# A minibinder against a DUF4262 domain protein

The starting design is a 63-residue minibinder that rests its first helix, its third helix and its N-terminal loop against a DUF4262 domain-containing protein from Alphaproteobacteria.

Target: MPHQTPKSMTDELGAWNNGAGIPLETWTECEGNYRLAVGYAALLWPRFEAVGKYILVEGVSKENIEGFENQAGSTPKGVEWVLNHWHLADLHIHDDDNLSADKLLFVGNIVKEMWEAKLQTQFPDRPCTVEFYVPDDPEELWEYQVSFWQTAWDADEQE

Starting design: MIKYSYSRKTMRKDVKEAVEEYAKTGNTEKIERLKEKYKSDPIAYFEFRKLLVRYLLYFLNNQ

Backbone model:
């Protein structure tokens, strides 16, 4: 787990406590609220679903599964990748002023680690690969993504 | 991973603007134009629909 606070938050945290600063945990206790704590926990430790041959994020409709299955050149890896992917910048679509590369890296690396552990817990006999995509230009803030697919589908890509 | 054929930044901006206008005036014209813009790319259309729902929920519940 990365424990280093994103540098873009250093001045904000440092101004607390008459300039002595506070750790990120204390900041969360003061600035957060309990309803968001529930929401963030559900994002970090979600219930994934086995739907037919796929492992998917919760609530994917049959229409979306079939829609991507029926495209020319469709593969099971491609279906899982597209249906499971999440653009991290979309978490708070109204809060772009607080978006930054260092925050996206922090959150994305943690989501990858948490989802790896959760998938292993739920589906120990169906290994998954979790990808945190970081764009080549780190300031392409809307391109940071997390997704996953069953590792077995990598072999099918060779056909 | 596969690079999209569209600008994510542009899609977010345009969807936000279209939904904001709908929330203020009831006019769906911009939403329908964006629907037609992205309809031919299945990945873009899937993302467009997700963003559309999120902005609709945000603007209609935060008026």
């Amino acid at each position: 787990m990365p424990h280093q606070t994103p540098k873009s938050m250093t001045d904000e945290l440092g101004a607390w406590n008459n300039g002595a600063g506070i750790p990120l945990e204390t900041w969360t206790e003061c600035e957060g609220n309990y309803r968001l704590a529930v929401g963030y926990a559900a994002l970090l430790w979600p219930r994934f679903e086995a739907v037919g041959k796929y492992i998917l994020v919760e609530g994917v409709s049959k229409e979306n599964i079939e829609g991507f299955e029926n495209q020319a050149g469709s593969t099971p890896k491609g279906v899982e990748w597209v249906l499971n992917h999440w653009h991290l910048a979309d978490l708070h679509i109204h809060d772009d002023d607080n978006l930054s590369a260092d925050k996206l890296l922090f959150v994305g690396n943690i989501v990858k680690e948490m989802w790896e552990a959760k998938l292993q817990t739920q589906f120990p006999d169906r290994p998954c690969t979790v990808e945190f995509y970081v764009p080549d230009d780190p300031e392409e803030l809307w391109e940071y993504q997390v997704s996953f697919w069953q590792t077995a589908w990598d072999a099918d890509e060779q056909e | 991973m596969i690079k999209y054929s569209y600008s994510r930044k542009t899609m977010r901006k345009d969807v936000k603007e279209a939904v904001e206008e709908y929330a203020k005036t009831g006019n769906t014209e911009k939403i329908e134009r964006l629907k037609e813009k992205y309809k031919s790319d299945p990945i873009a259309y899937f993302e467009f629909r997700k963003l559309l729902v999120r902005y609709l929920l945000y603007f209609l519940n935060n008026q």

The binder's third helix runs from the target's hydrophobic F68, V82 and L83, past H85, to D90, I93 and H94. Its first helix faces H87, D90, D96 and W142, and its N-terminus lies near W81. Residues numbered above 63 always belong to the target, and swaps are always in the binder.

All structures and outcomes here are predictions from a structural model, unverified by experiment. Each trial is compared with the current lead, initially the starting design.

## Around the target's W81 and H87

Does the I43F variant retain less predicted affinity than the current lead? No, it retains about the same and is set aside. In the third helix, isoleucine touches the target's V82, while phenylalanine also reaches W81 and H85. The binder's Y4 loses its hydrogen bond to H85, which may offset the broader contact.

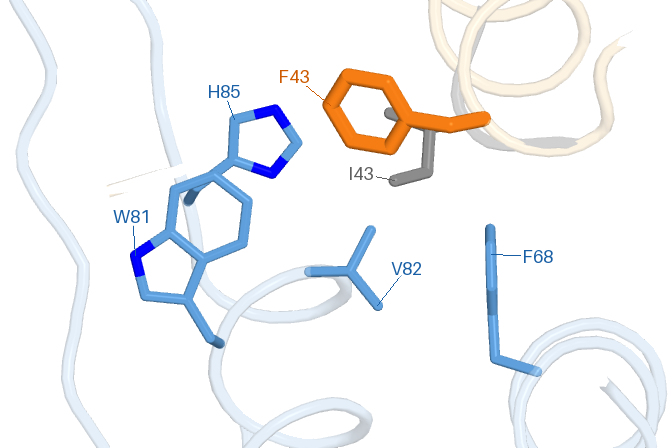
I43F beside the target's W81, V82 and H85, with the old side chain gray, the new one orange and target residues blue. The close-ups each come from a single predicted structure, whose polar contacts are dashed; only those that persist from model to model count as bonds in the text.

Weaker or stronger in the model: the binder with I2V? Neither, so the current lead stays. In the N-terminal loop, isoleucine only grazes the target's W81. Valine settles against W81 and Q145, apparently to little effect.

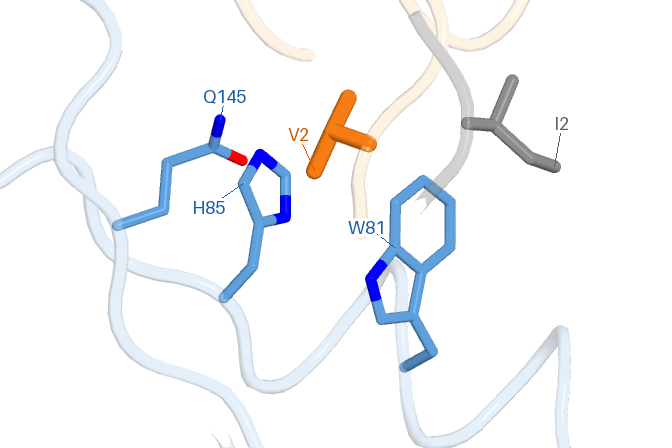
I2V near the target's W81, H85 and Q145.

Should R8Y be considered a gain-of-binding variant? Yes, it gains predicted binding and becomes the current lead. This first-helix arginine touches the target's H87 and W142 and forms a salt bridge with D90. Tyrosine lies against H87 and D90 and hydrogen-bonds to D90, so a ring with a polar tip seems to suit the spot. The binder's E47 also gains a hydrogen bond to H87, replacing Y4 there, and no longer sits close to the like charge of D90.

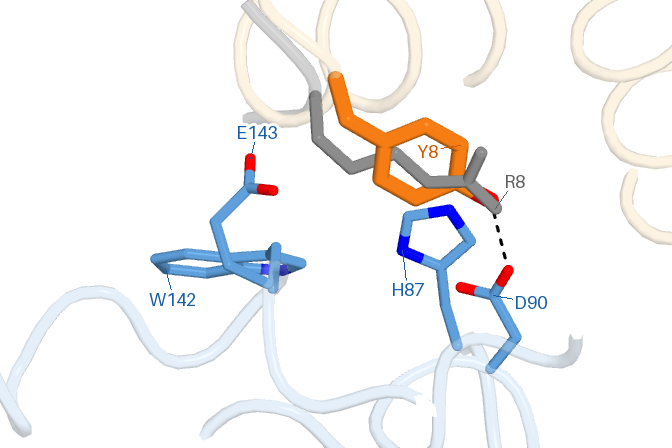
R8Y among the target's H87, D90 and W142.

## The hydrophobic patch and the acidic loop region

Is predicted binding lost with F46I? Yes, it declines, and the swap is dropped. From the third helix, phenylalanine spans the target's N64, F68, V82, L83 and H85. Isoleucine reaches only N64 and F68, and is probably too small to fill this largely hydrophobic site.

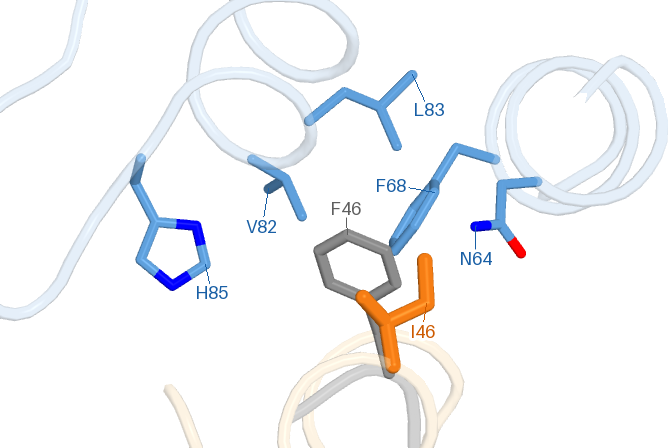
F46I with the target's N64, F68, V82, L83 and H85.

In the model, do R12I, E47K and L51F tighten or loosen the complex? They loosen it and are discarded. Isoleucine at first-helix position 12 keeps contact with the target's W142 but gives up salt bridges to D90 and D96 and a hydrogen bond to the A89 backbone. In the third helix, K47 reverses a charge and loses the hydrogen bond to H85, while F51 adds contact with D90 and I93. The polar losses may outweigh that addition.

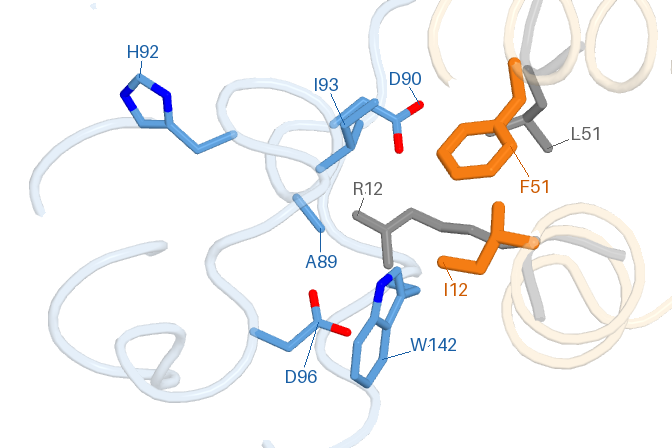
R12I and L51F near the target's D90, I93, D96 and W142.

Does the variant with Y4E, R54L and Y55F retain less predicted affinity? No, about the same, and the current lead stands. Glutamate at loop position 4 loses hydrogen bonds to the target's H85 and Q145 and sits near the acidic E143. In the third helix, L54 and F55 still touch I93, though F55 cannot hydrogen-bond to its backbone. The binder's Y58 now touches I93 too, perhaps compensating.

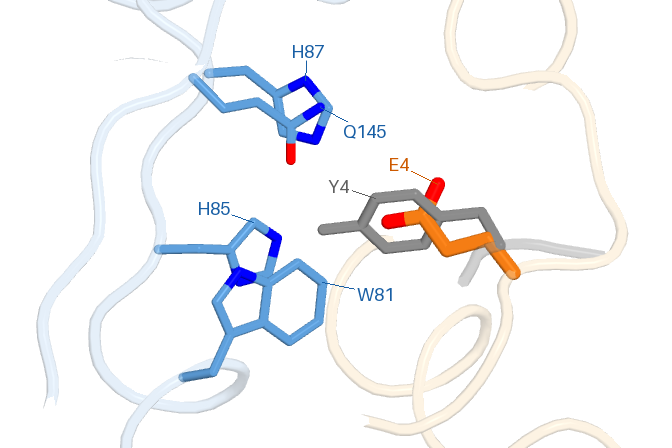
Y4E near the target's H85, H87 and Q145.

Weaker or stronger in the model: the binder with Y8F, R12Q and E47Y? Much weaker, so none is kept. F8 lacks the hydroxyl that bonds to the target's D90. Q12 hydrogen-bonds to W142 but loses the salt bridges to D90 and D96. Y47 leans on H85 and H87 without glutamate's hydrogen bonds. Polar links vanish at every swapped position, so the blame cannot be assigned.

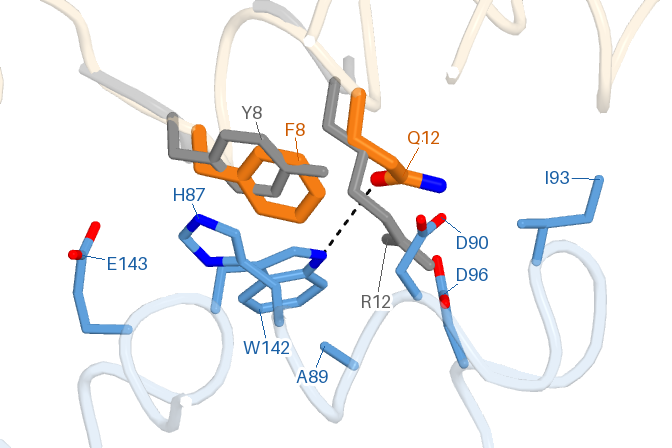
R12Q and Y8F near the target's H87, D90, D96 and W142.

Should M1A with P42V and K50F be considered a gain-of-binding variant? No, predicted binding is neutral, and the current lead stays. Alanine loses methionine's contact with the target's W81. In the third helix, V42 adds F68 to proline's contact with Q71, and F50 trades a hydrogen bond to the H85 backbone for contact with D90. These changes may cancel, or each may matter little.

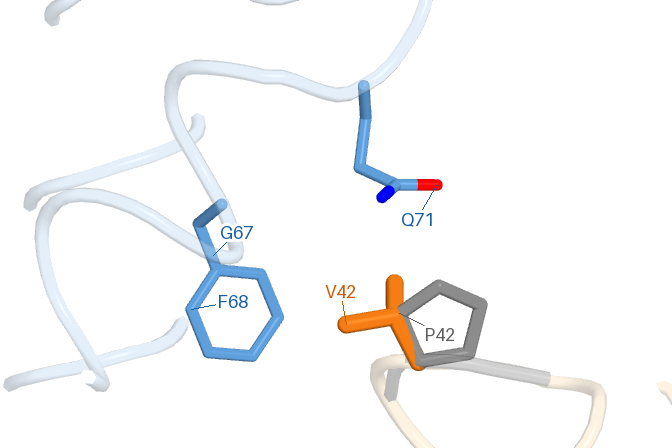
P42V beside the target's G67, F68 and Q71.

Is predicted binding lost with R12Y and K50R? No, it is gained, and this pair makes the new current lead. Y12 gives up arginine's salt bridges but rests against the target's I93, D96 and W142 and hydrogen-bonds to D96. R50 keeps lysine's bond to the H85 backbone and adds one to its side chain. The binder's K13 also meets W142. Either swap could be responsible.

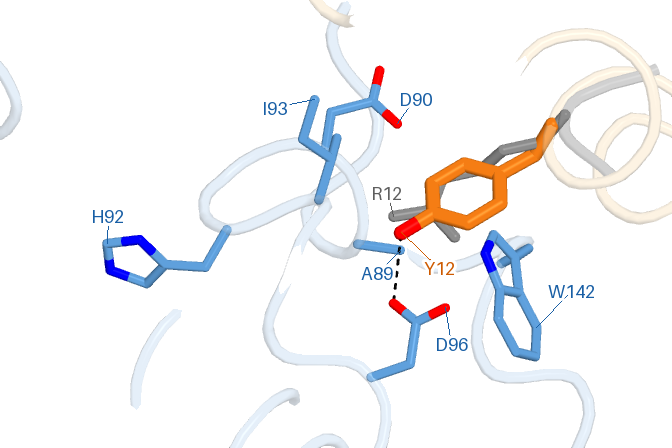
R12Y among the target's D90, I93, D96 and W142.

## The N-terminal loop and the third helix

In the model, do I2P, I43F and R54Q tighten or loosen the complex? They tighten it, and all pass into the current lead. P2 touches the target's W81, where isoleucine has no lasting contact, and F43 extends from V82 to W81 and H85. Q54 exchanges a salt bridge with D90 for a hydrogen bond to its backbone and contact with I93. Since I43F alone is neutral in the starting design, the gain may come from its partners or from the combination.

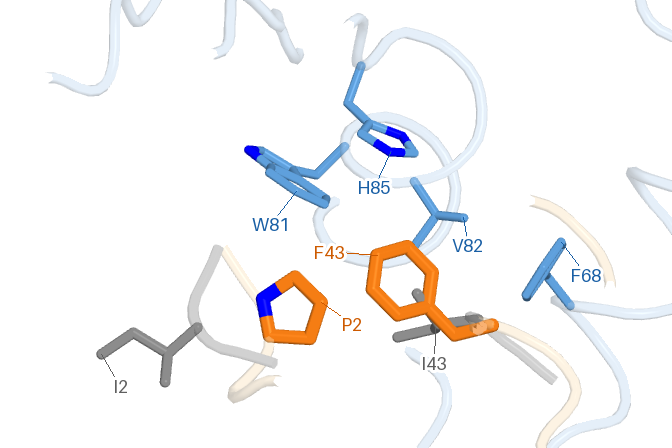
I43F and I2P near the target's W81, V82 and H85.

Does the variant with Y4F and Y58M retain less predicted affinity? Yes, it retains less and is dropped. Without a hydroxyl, F4 loses hydrogen bonds to the target's H87 and Q145 and lies against W81 instead. M58, in the third helix, keeps tyrosine's contact with H94 and adds I93. The lost bonds could explain the decline, although the earlier trial containing Y4E is neutral despite similar losses.

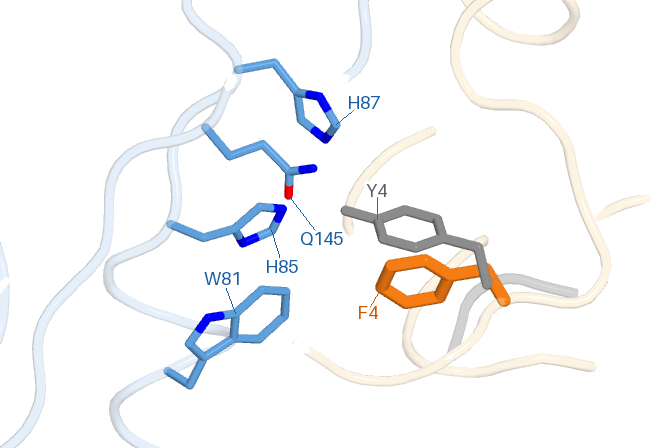
Y4F among the target's W81, H85, H87 and Q145.

Weaker or stronger in the model: the binder with E47Q? Weaker, so glutamate stays. Both side chains hydrogen-bond to the target's H85 and H87 and rest against H85, so the contacts do not explain the result. The missing negative charge may, since a carboxylate can be a stronger partner for histidine than a neutral amide.

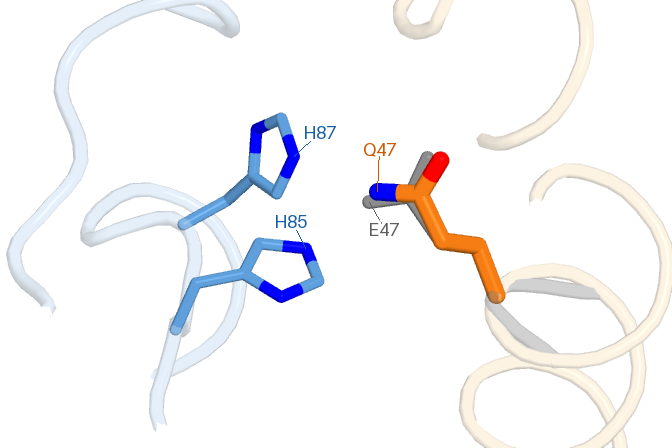
E47Q beside the target's H85 and H87.

Should P42Y with F46T be considered a gain-of-binding variant? No, it loses a great deal of predicted binding and is discarded. Y42 adds the target's G67 and F68 to the Q71 contact, but T46 keeps only F68 from phenylalanine's broad footprint. The binder's R50 also loses its bond to the H85 side chain. Given the F46I result, the underfilled site at 46 is the likelier cause.

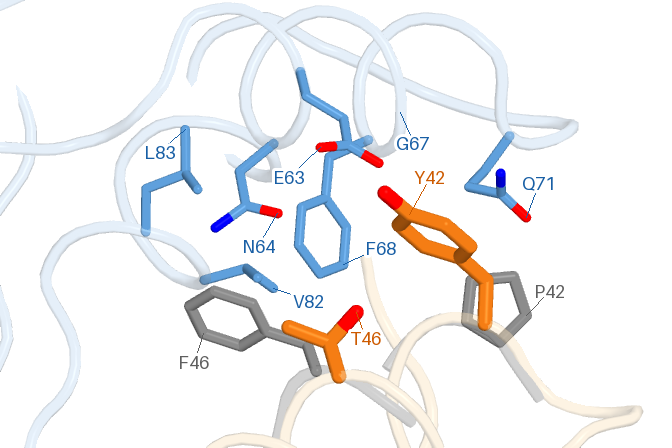
F46T and P42Y near the target's N64, F68, Q71, V82 and L83.

## Around the target's D96 and H85

Is predicted binding lost with Y12W and R50E? Yes, it declines, and neither is kept. W12 still lies against the target's I93, D96 and W142, but hydrogen-bonds to D90 instead of D96 and the I93 backbone. E50 loses arginine's bonds to H85 and finds no lasting partner. Either change could account for the decline.

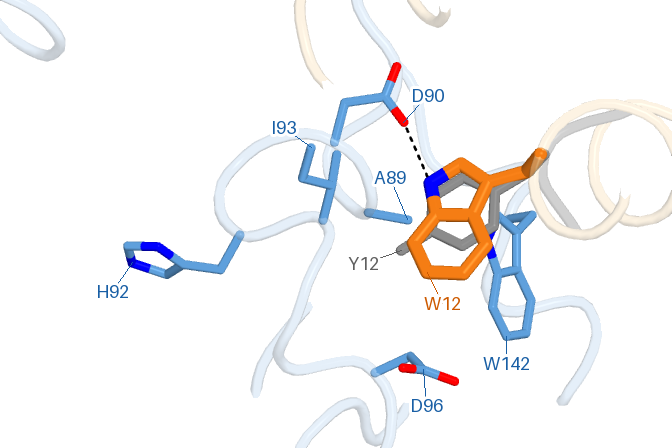
Y12W among the target's D90, I93, D96 and W142.

In the model, do Y12F and F43N tighten or loosen the complex? They loosen it, leaving the current lead in place. F12 keeps the ring contacts but cannot hydrogen-bond to the target's D96 or I93 backbone. Small, polar N43 merely brushes F68 and V82, where phenylalanine covers W81, V82 and H85. Both losses plausibly contribute.

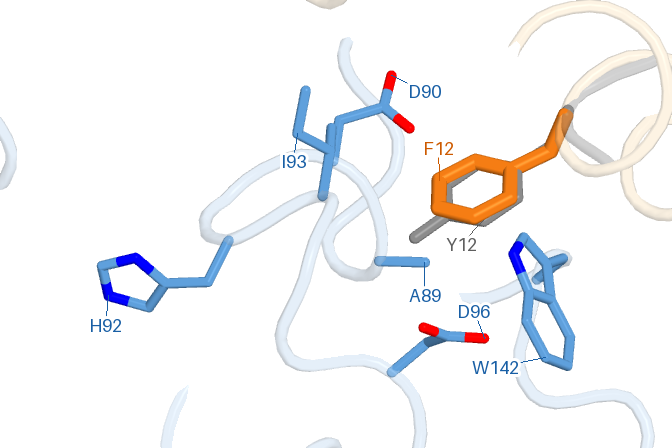
Y12F near the target's I93, D96 and W142.

Does the E47D variant retain less predicted affinity than the current lead? No, it retains about the same, and E47 remains. The shorter aspartate no longer rests against the target's H85 but still hydrogen-bonds to H85 and H87. Together with E47Q, this suggests that charge matters more here than length.

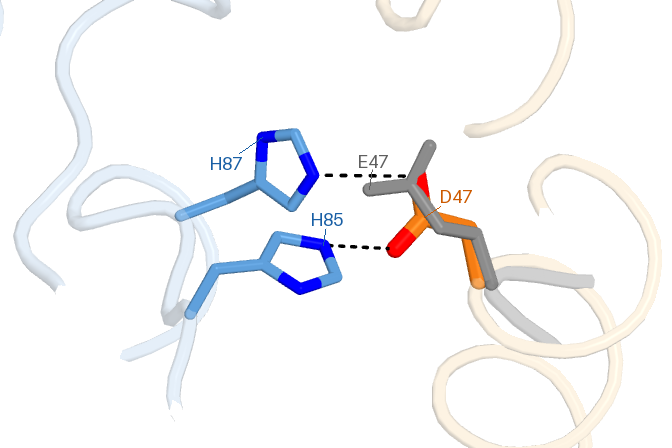
E47D beside the target's H85 and H87.

Weaker or stronger in the model: the binder with F43M? Neither, and F43 stays. Methionine reaches the same target residues, W81, V82 and H85, so a flexible hydrophobic chain seems able to stand in for the ring.

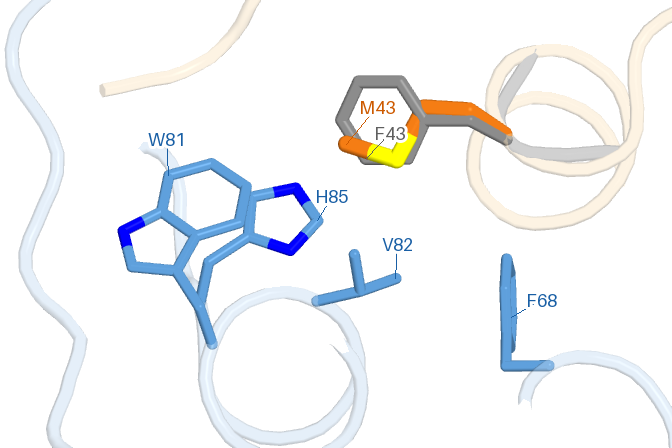
F43M beside the target's W81, V82 and H85.

Should F43L with E47Y be considered a gain-of-binding variant? No, predicted binding falls sharply, and both are dropped. L43 touches the target's W81 and V82 but not H85. Y47 bonds to H85 but loses the charge and the bond to H87, while the binder's F46 and R50 also lose contacts with H85. Both trials containing E47Y fare very poorly, which points to that swap without isolating it.

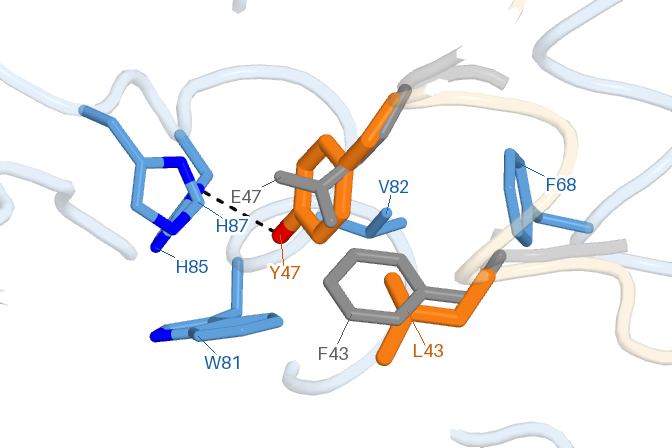
E47Y and F43L near the target's W81, V82, H85 and H87.

## What this target wants

The best design overall carries I2P, R8Y, R12Y, I43F, K50R and R54Q. It is predicted to bind far better than the starting design, with a confidently modelled interface.

Final design: MPKYSYSYKTMYKDVKEAVEEYAKTGNTEKIERLKEKYKSDPFAYFEFRRLLVQYLLYFLNNQ

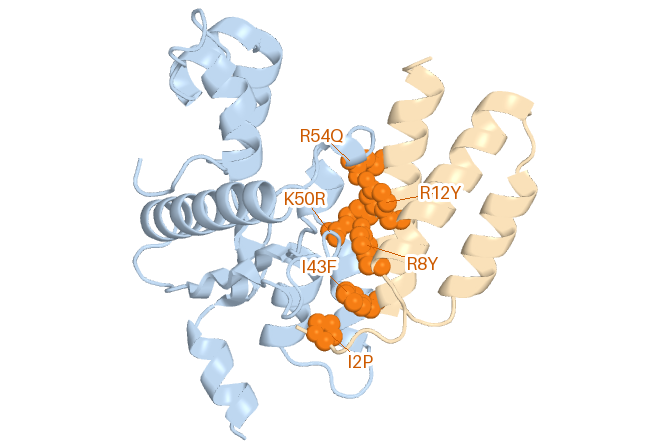
The whole final complex, with the target pale blue, the binder pale orange and side chains that differ from the start as orange spheres.

The predictions most clearly favor a large hydrophobic ring at binder position 46, against the target's F68, V82 and L83, a negative charge at 47, facing H85 and H87, and tyrosine over arginine at 8, beside H87 and D90.

On evidence from combined swaps, they also favor tyrosine at 12, covering I93 and W142 while bonding to D96, and arginine at 50, bonding to H85. P2 and Q54 arrive in a favorable combination but are not tested alone. Position 43 accepts phenylalanine or methionine, and isoleucine does as well as phenylalanine in the starting design.

The predictions argue against shrinking residue 46 or removing the acid at 47. More tentatively, they disfavor stripping the hydroxyl from Y4, Y8 or Y12, placing an acid at 50, or putting a small polar residue at 43.